The starting design is a nanobody set against a helical surface of its target, a tail assembly chaperone.

Target sequence: MANPIKGEIAFDADGTPYKLVFDFNAIVAIEEEFDIKMEDLGEVMGAKASSFRKVFQIGLQRFHDDVTEEEAGDIITAVGTAEASQLITRAFQASFPATEAGNTNARPQKAKGRRTG

Starting nanobody: QVQLVETGGGLVQTGGSLRLSCKASGRTFYLYTMGWFRQAPGKERDFVAKIDPFGISTTYADSVKGRFTISRDNASNMVYLLMNNLKPEDTAVYYCAATRSPSRSLFRESDYEYWGQGTQVTVSS

Backbone model:
């Protein structure tokens, strides 16, 4: 049974129960694997299926430490990629609920090449 | 190919709230950064908010920060914009936009590949 207060997300794949969580060790593993800041992770996962699969595997490590990358891929196939992506989204939101990551750099550049006096 | 359809626009008084929805077609919605833009009469299409493919990072224009919230549901191919404490200057056509571009900026109309037809939001005093 998942504990949402601890950021755990429970789901089933082909009748097997799983828990997904991005605890501190998962965050370290992600940063070491991809050499990126966490604020860039969503775009990295969107760019490459291998990155998506690896992050999913890392999120399973706390409770399912023997799941390989290929098995994580099979789990994603079983639940569907849209559902798997939503599971990751929910697990990150549960772990970092107040984040507006990078909002201090939210000065949108307006499309302008001209000034008029 | 992604098709985007916005709903939820309307007429609201100053201080009111609206929730815009954007339904995306296609099997790869989770690969896209999604954004909201708005265009007031006689003005350019301006950035409002964006959310990365997995909702890990969200970014807002300064003029809406603290009042608007972008969110997404990848299982249902939906993007939302909750707009609270609306002001007359928020009056505009609001557009949902999508891109797979690796650009880190993504604040300009030219950074986005797919667009909805827009939904009108009118805030009266």
């Amino acid at each position: 049974m998942a504990n949402p207060i601890k950021g755990e997300i429970a789901f089933d794949a082909d009748g097997t129960p799983y828990k997904l969580v991005f605890d501190f060790n998962a965050i370290v593993a992600i940063e070491e694997e991809f050499d990126i800041k966490m604020e860039d992770l969503g775009e990295v996962m969107g760019a490459k299926a291998s990155s998506f699969r690896k992050v999913f595997q890392i999120g399973l490590q706390r409770f399912h430490d023997d799941v390989t990358e290929e098995e994580a891929g099979d789990i994603i196939t079983a639940v569907g990629t849209a559902e798997a992506s939503q599971l990751i989204t929910r697990a990150f939101q549960a772990s970092f609920p107040a984040t507006e990551a990078g909002n201090t750099n939210a000065r949108p550049q307006k499309a302008k090449g001209r000034r008029t006096g | 190919q992604v098709q985007l359809v916005e709903t939820g626009g309307g007429l609201v008084q100053t201080g009111g709230s609206l929730r815009l929805s954007c339904k995306a077609s296609g099997r790869t919605f989770y690969l896209y950064t999604m954004g909201w833009f708005r265009q007031a009469p006689g003005k350019e299409r301006d950035f409002v908010a964006k959310i990365d493919p997995f909702g890990i990072s969200t970014t807002y224009a300064d003029s809406v920060k603290g009042r608007f919230t972008i969110s997404r549901d990848n299982a249902s191919n939906m993007v939302y914009l909750l707009m609270n404490n609306l002001k007359p200057e928020d009056t505009a056509v609001y557009y949902c936009a999508a891109t797979r571009s690796p650009s880190r900026s993504l604040f300009r109309e030219s950074d986005y590949e797919y667009w909805g037809q827009g939904t009108q939001v009118t805030v009266s005093s």

Residues are numbered sequentially along each chain, not by an antibody convention. All structures and binding outcomes here are computed predictions, not measurements.

The nanobody sits mainly on its CDR2 loop. Its Phe54 lies against the target's Gly42, Met45, Phe52, Ser85 and Ile88, with a backbone hydrogen bond to Thr89, flanked by the binder's Asp52, Pro53, Ile56 and Ser57. CDR1 supplies Tyr30 and Leu31, framework residues Asn74 and Ala75 meet the target's Gln86, and CDR3 Phe107 rests on its Pro108. This design is the initial running best, and each variant is built on and compared with the running best of the moment.

As far as predicted binding goes, Tyr30Val with Ile56Lys is strongly detrimental. The binder's Tyr30 covers the target's Phe52, Thr81 and Ser85, and its Ile56 lies on Leu41 and Phe92. The variant cannot be docked with confidence. Shrinking a ring and putting a charge beside hydrophobic side chains are both plausible costs.

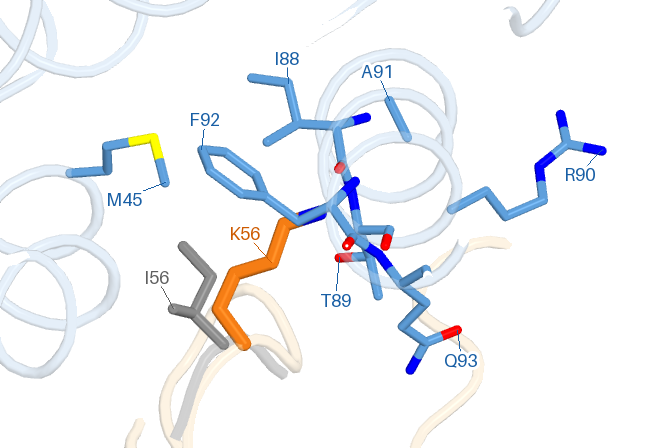
Ile56Lys, overlaid on the earlier pose near the target's Met45, Ile88 and Phe92, with the old side chain gray, the new one orange and target residues blue. Only one of the repeated predictions is pictured each time, with dashes for its possible hydrogen bonds; the text follows the consensus of the predictions, so the two can differ.

The Arg108His variant brings essentially no predicted gain or loss, and is not kept. The CDR3 arginine only grazes the target's Gln109, and histidine finds no lasting partner as the pose shifts. There seems to be little here to lose.

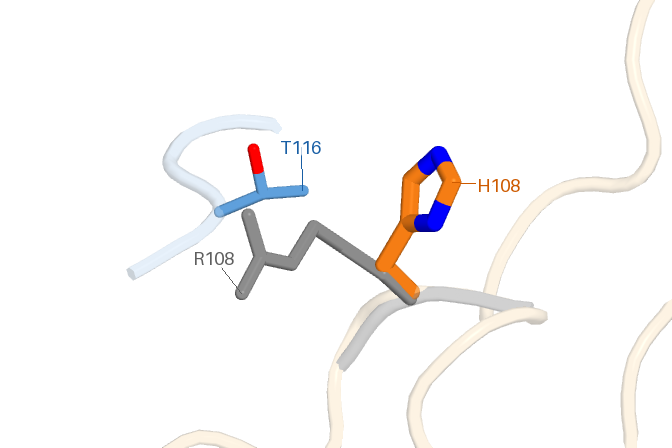
Arg108His near the target's Thr116, with the old binder overlaid on the new pose.

Modelling Thr33Arg, Phe54Tyr and Arg100His together suggests much poorer binding. In the binder, Thr33 and Arg100 merely brush the target's Glu43 and Gly46, respectively, whereas Phe54 is closely surrounded. That makes the added hydroxyl a natural suspect, but no reliable pose emerges and the changes cannot be separated.

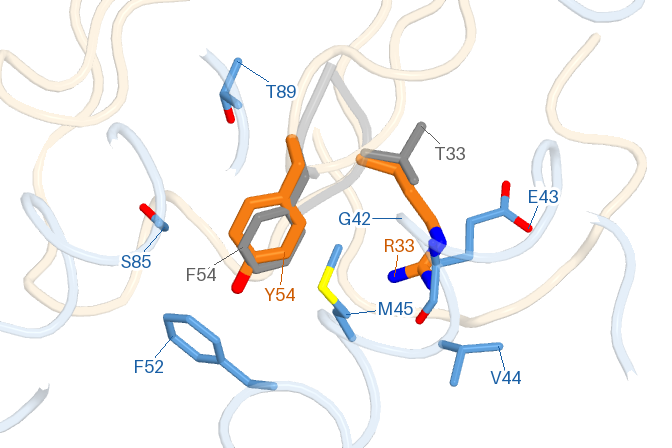
Phe54Tyr and Thr33Arg, overlaid on the earlier pose near the target's Glu43, Met45 and Phe52.

Phe54His with Ser57Asn and Arg100Asn is expected to weaken binding sharply. Histidine is smaller and more polar than phenylalanine, so it may suit the target's Met45 and Ile88 poorly. The other changes alter the binder's contact with Glu39 and its light touch on Gly46. The new placement is too uncertain to interpret.

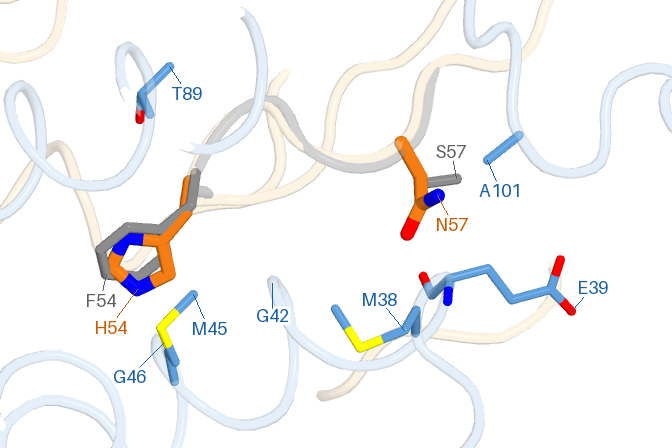
Phe54His and Ser57Asn, overlaid on the earlier pose near the target's Glu39, Gly42 and Met45.

For predicted binding, Leu31Phe with Phe54Gln is highly detrimental. A bulky ring replaces the CDR1 leucine lying on the target's Gly46, while a flexible amide replaces the ring in the largely nonpolar CDR2 site. Either could spoil the fit, and the model settles on no convincing arrangement.

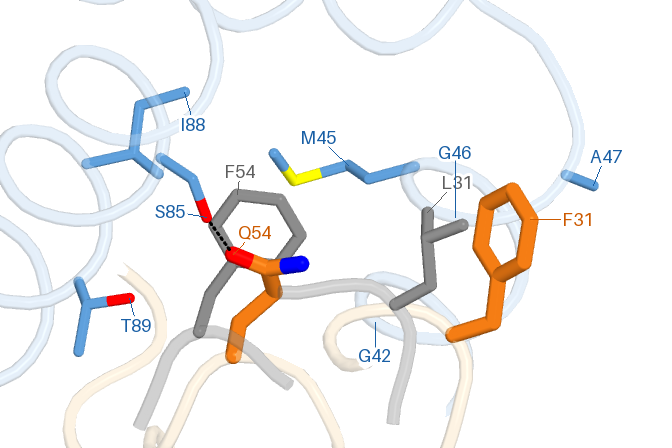
Phe54Gln and Leu31Phe beside the target's Met45, Gly46 and Ile88.

The Tyr30Thr and Arg108Trp variant is dropped, as it is predicted to bind worse. Threonine is probably too short to span the target's Phe52, Thr81 and Ser85 as tyrosine does. The pose is unreliable, however, and the large tryptophan in CDR3 may share the blame.

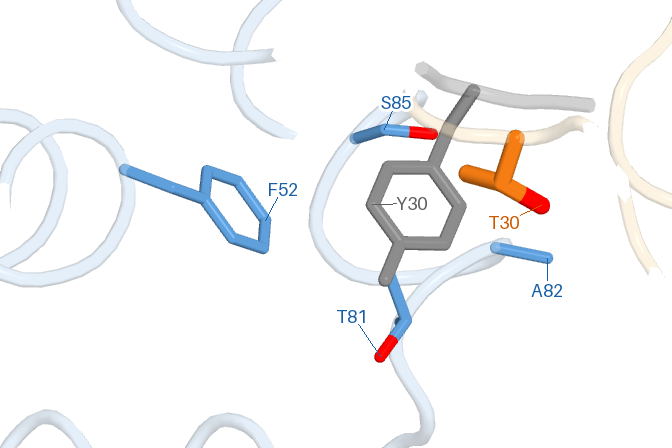
Tyr30Thr beside the target's Phe52, Thr81 and Ser85.

Modelling Ile56Phe, Ser57Thr and Arg100Glu points to far poorer binding, with no dependable pose. The CDR2 changes add bulk where the binder meets the target's Leu41, Phe92 and Glu39. The CDR3 change reverses a charge near a helix that carries Glu39, Asp40 and Glu43, so crowding and repulsion are both possible.

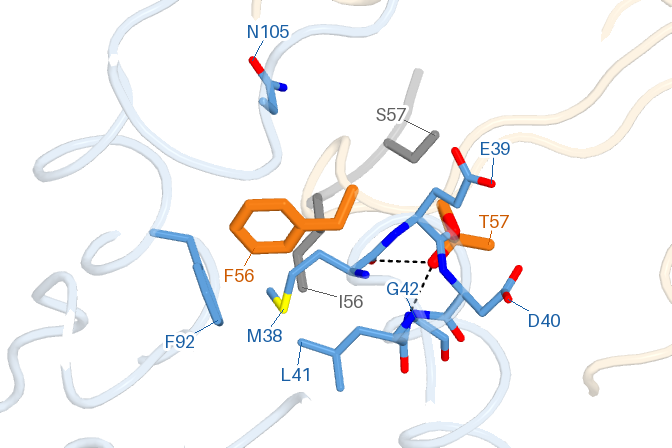
Ile56Phe and Ser57Thr beside the target's Glu39, Leu41 and Phe92.

Tyr30Phe with Leu31Gly and Arg100Asp is expected to weaken binding greatly. Phenylalanine preserves the ring that faces the target's Phe52, but glycine removes the side chain resting on Gly46, and aspartate adds negative charge near the acidic helix. With no trustworthy complex and several changes at once, this does not show that the tyrosine hydroxyl matters.

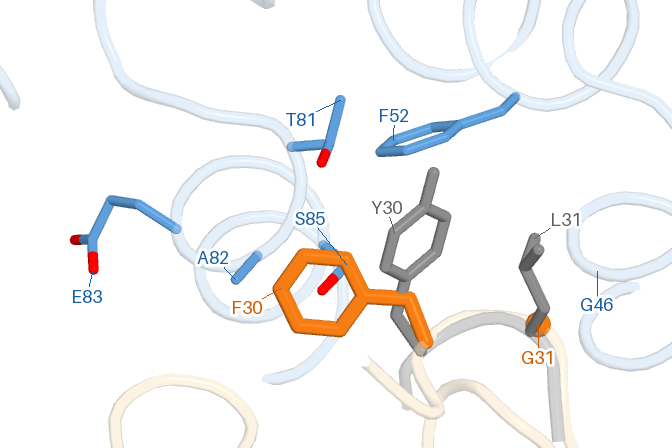
Tyr30Phe and Leu31Gly, overlaid on the earlier pose near the target's Gly46, Phe52 and Ser85.

As far as predicted binding goes, Ser57Ala with Pro102Ser and Ser103Phe is beneficial, and this variant becomes the running best. Ala57 keeps the old contact with the target's Glu39. In CDR3, where neither replaced residue had a steady partner, Ser102 makes a backbone hydrogen bond to the target's Glu43 and Phe103 lies against Val44.

The pose also shifts, bringing the binder's Asp52 against Glu43 and its Ile56 against Gly42 and Met45. Covering a valine with an aromatic ring is a plausible source of the gain, as is freeing the backbone from proline, but the credit belongs to the set.

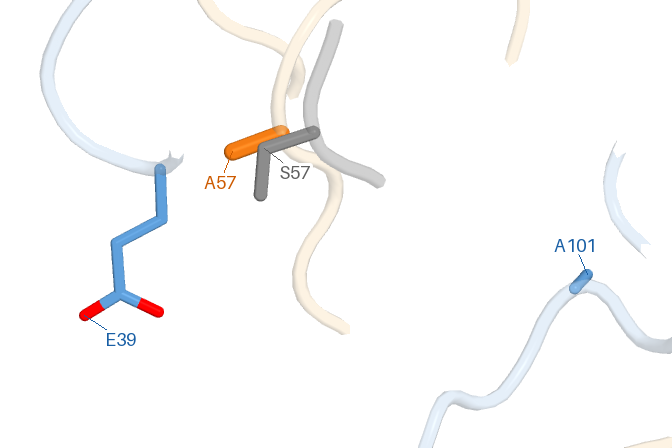
Ser57Ala beside the target's Glu39 and Ala101.

The Tyr30Asn variant is discarded, with far worse predicted binding. Here the CDR1 change comes alone, and it is enough to leave the complex without a credible pose. A short amide presumably cannot replace the broad ring over the target's Phe52, Thr81 and Ser85, which fits the earlier variants carrying valine or threonine here.

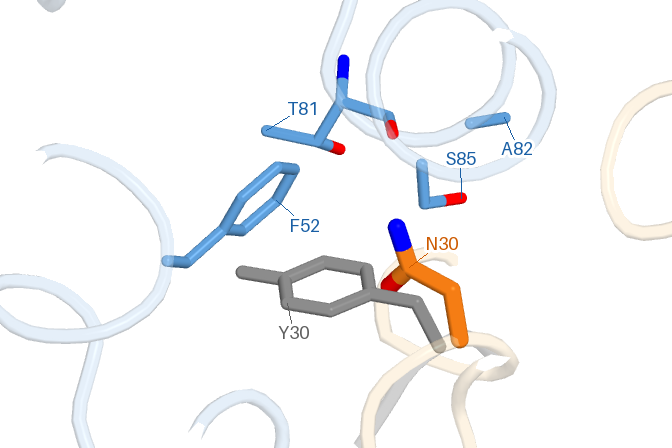
Tyr30Asn, overlaid on the earlier pose near the target's Phe52, Thr81 and Ser85.

Modelling Arg27Leu with Thr59Asn suggests better binding, and both enter the running best. CDR1 Arg27 only skims the target's Thr81, and leucine has no steady contact; neither does the old or new residue at CDR2 position 59. As the pose shifts, the target's Glu43 loses a hydrogen bond from the binder's Thr33 and packing from Asp52. The contacts do not explain this gain.

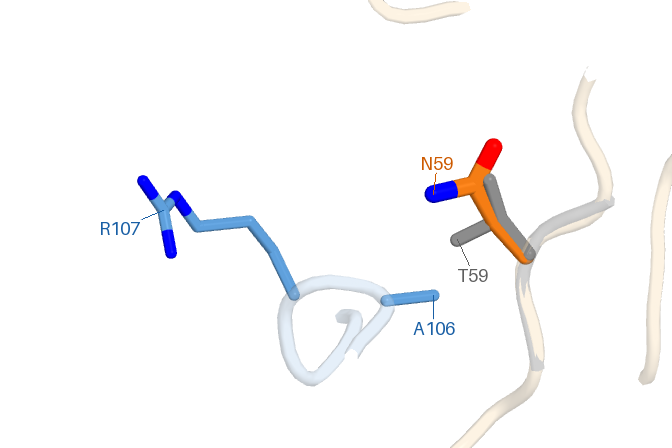
Thr59Asn near the target's Ala106 and Arg107, with the old binder overlaid on the new pose.

Leu31Gln is expected to improve binding and is carried forward. By now the binder's Leu31 makes only glancing contact with the target's Gly46, as does glutamine. The pose adjusts so that the binder's Tyr30 reaches Gly46, while its Asp73 leaves Gln86. The benefit may be indirect, with a polar side chain suiting the interface edge and letting the neighboring ring settle.

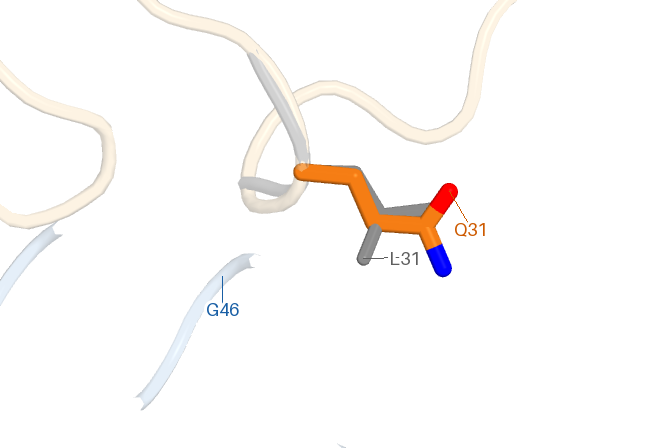
Leu31Gln near the target's Gly46, with the old binder overlaid on the new pose.

In terms of predicted binding, Phe54Tyr on its own is severely detrimental. Tyrosine keeps all of phenylalanine's partners, including the backbone bond to the target's Thr89. Yet the binder moves: Tyr30 comes off Gly46, and Ile56 trades Gly42 for Leu41. The ring's own contacts do not explain the drop, though a hydroxyl may be hard to accommodate among nonpolar neighbors.

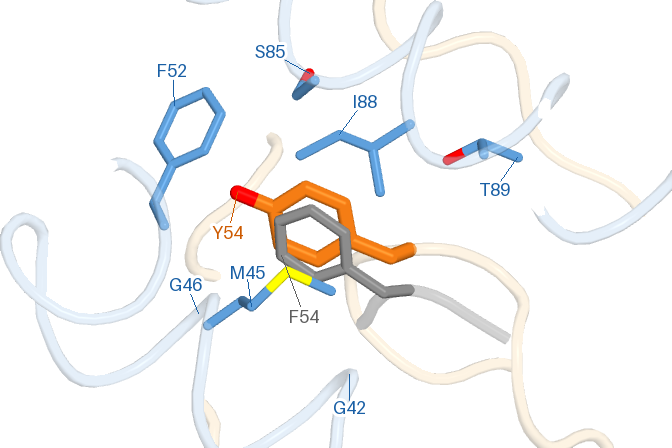
Phe54Tyr beside the target's Gly42, Met45, Phe52 and Ile88.

The Phe54Trp variant is set aside, being predicted to bind much worse. Tryptophan retains the target's Gly42, Met45, Ile88 and Thr89 but loses Phe52 and Ser85. In the shifted pose, the binder's Tyr30, Ile56 and Ser101 also lose Gly46, Gly42 and Glu43, respectively. The larger ring apparently cannot sit in the same way.

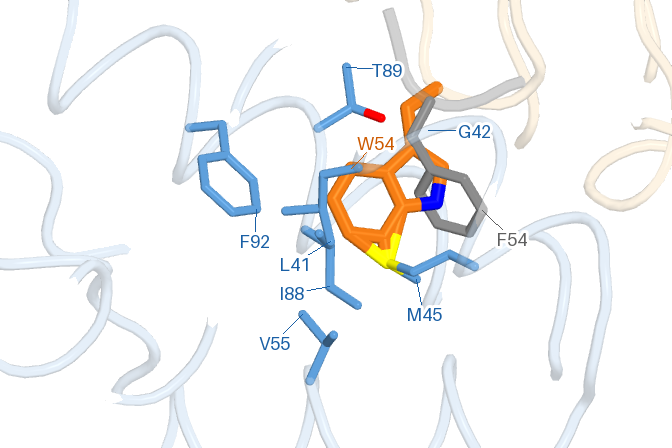
Phe54Trp beside the target's Met45, Ile88, Thr89 and Phe92.

Modelling Tyr30Arg, Thr33Ser and Ser101His indicates far poorer binding. A flexible, charged side chain replaces the ring now covering the target's Gly46, Phe52, Thr81 and Ser85. The other changes fall near the target's Glu43, which Thr33 grazes and Ser101 rests against. No firm pose results; losing the ring is a likely contributor, given Tyr30Asn.

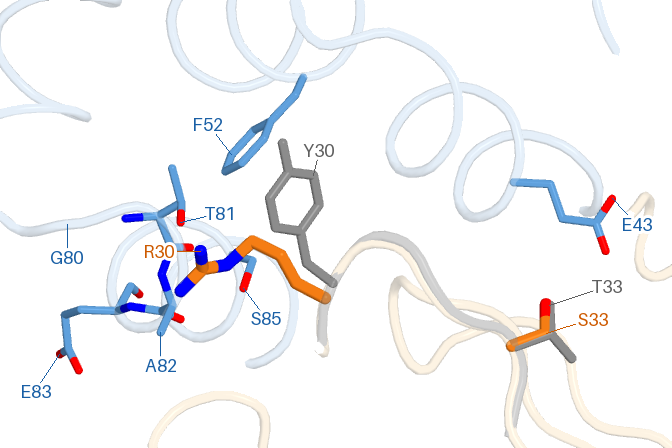
Tyr30Arg and Thr33Ser, overlaid on the earlier pose near the target's Glu43, Phe52 and Thr81.

Phe54Leu is expected to weaken binding drastically. Like tryptophan, leucine keeps the target's Gly42, Met45, Ile88 and Thr89 but misses Phe52 and Ser85. The altered pose moves the binder's Ile56 from Gly42 to Leu41 and brings its Lys65 near the target's Arg107, another positive charge. Hydrophobicity alone seems insufficient, since the site appears to need phenylalanine's shape too.

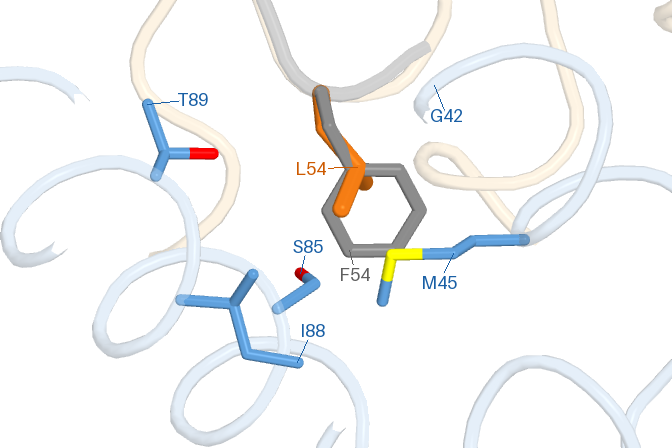
Phe54Leu near the target's Met45, Ser85 and Ile88, with the old binder overlaid on the new pose.

As for predicted binding, Asp52Met with Ile56Trp is very detrimental. Both original CDR2 residues lie on the target's Gly42, and Ile56 also meets Phe92. Glycine lets a partner come close to the helix backbone, so larger side chains could push the loop away, although the pose is too uncertain to confirm this.

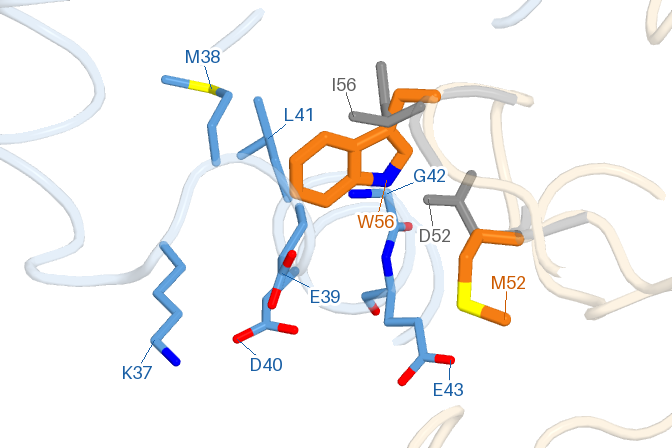
Ile56Trp and Asp52Met, overlaid on the earlier pose near the target's Glu39, Leu41 and Gly42.

The Ser102Thr variant shows no real gain or loss in predicted binding and is not adopted. The CDR3 serine now only just reaches the target's Glu43, and threonine has no steady contact after the pose shifts. The earlier backbone bond here therefore looks dispensable.

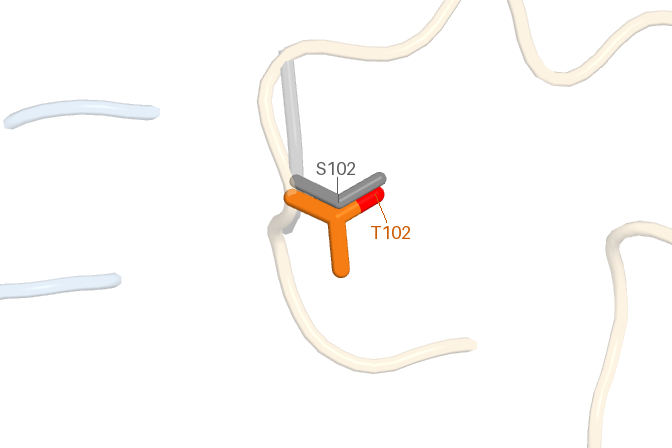
Ser102Thr, with the old binder overlaid on the new pose and no target residue close enough to draw.

The best design overall carries Arg27Leu, Leu31Gln, Ser57Ala, Thr59Asn, Pro102Ser and Ser103Phe. It is predicted to bind far better than the start, with a confidently modelled interface.

Final nanobody: QVQLVETGGGLVQTGGSLRLSCKASGLTFYQYTMGWFRQAPGKERDFVAKIDPFGIATNYADSVKGRFTISRDNASNMVYLLMNNLKPEDTAVYYCAATRSSFRSLFRESDYEYWGQGTQVTVSS

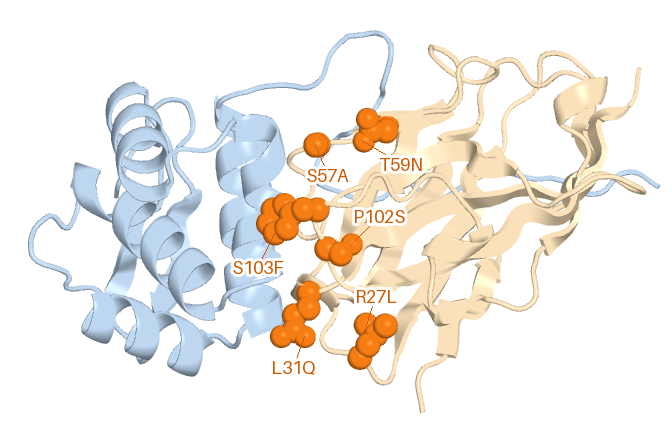
The final complex, with the target pale blue, the binder pale orange and side chains that differ from the start as orange spheres.

Against this target, the predictions favor a binder anchored by aromatic rings. Position 54 calls for phenylalanine, set against the target's Gly42, Met45, Phe52, Ser85 and Ile88; tyrosine, tryptophan and leucine each fall far short. Position 30 is best left as tyrosine, spanning Gly46, Phe52, Thr81 and Ser85. Around these, the models retain the binder's compact Asp52, Pro53 and Ile56 over Gly42, and framework Asn74 hydrogen bonding to Ser85 and Gln86, though none is tested alone.

The computed gains come from the periphery: polar glutamine at binder position 31, Leu27 with Asn59, and the set of Ala57, Ser102 and Phe103, which extends CDR3 over the target's Glu43 and Val44. The predictions argue against reshaping the ring at position 54 or putting a small polar residue at 30. More tentatively, since these changes come only in combination, they discourage extra bulk at 52 and 56, a charge at 56, and replacing Arg100.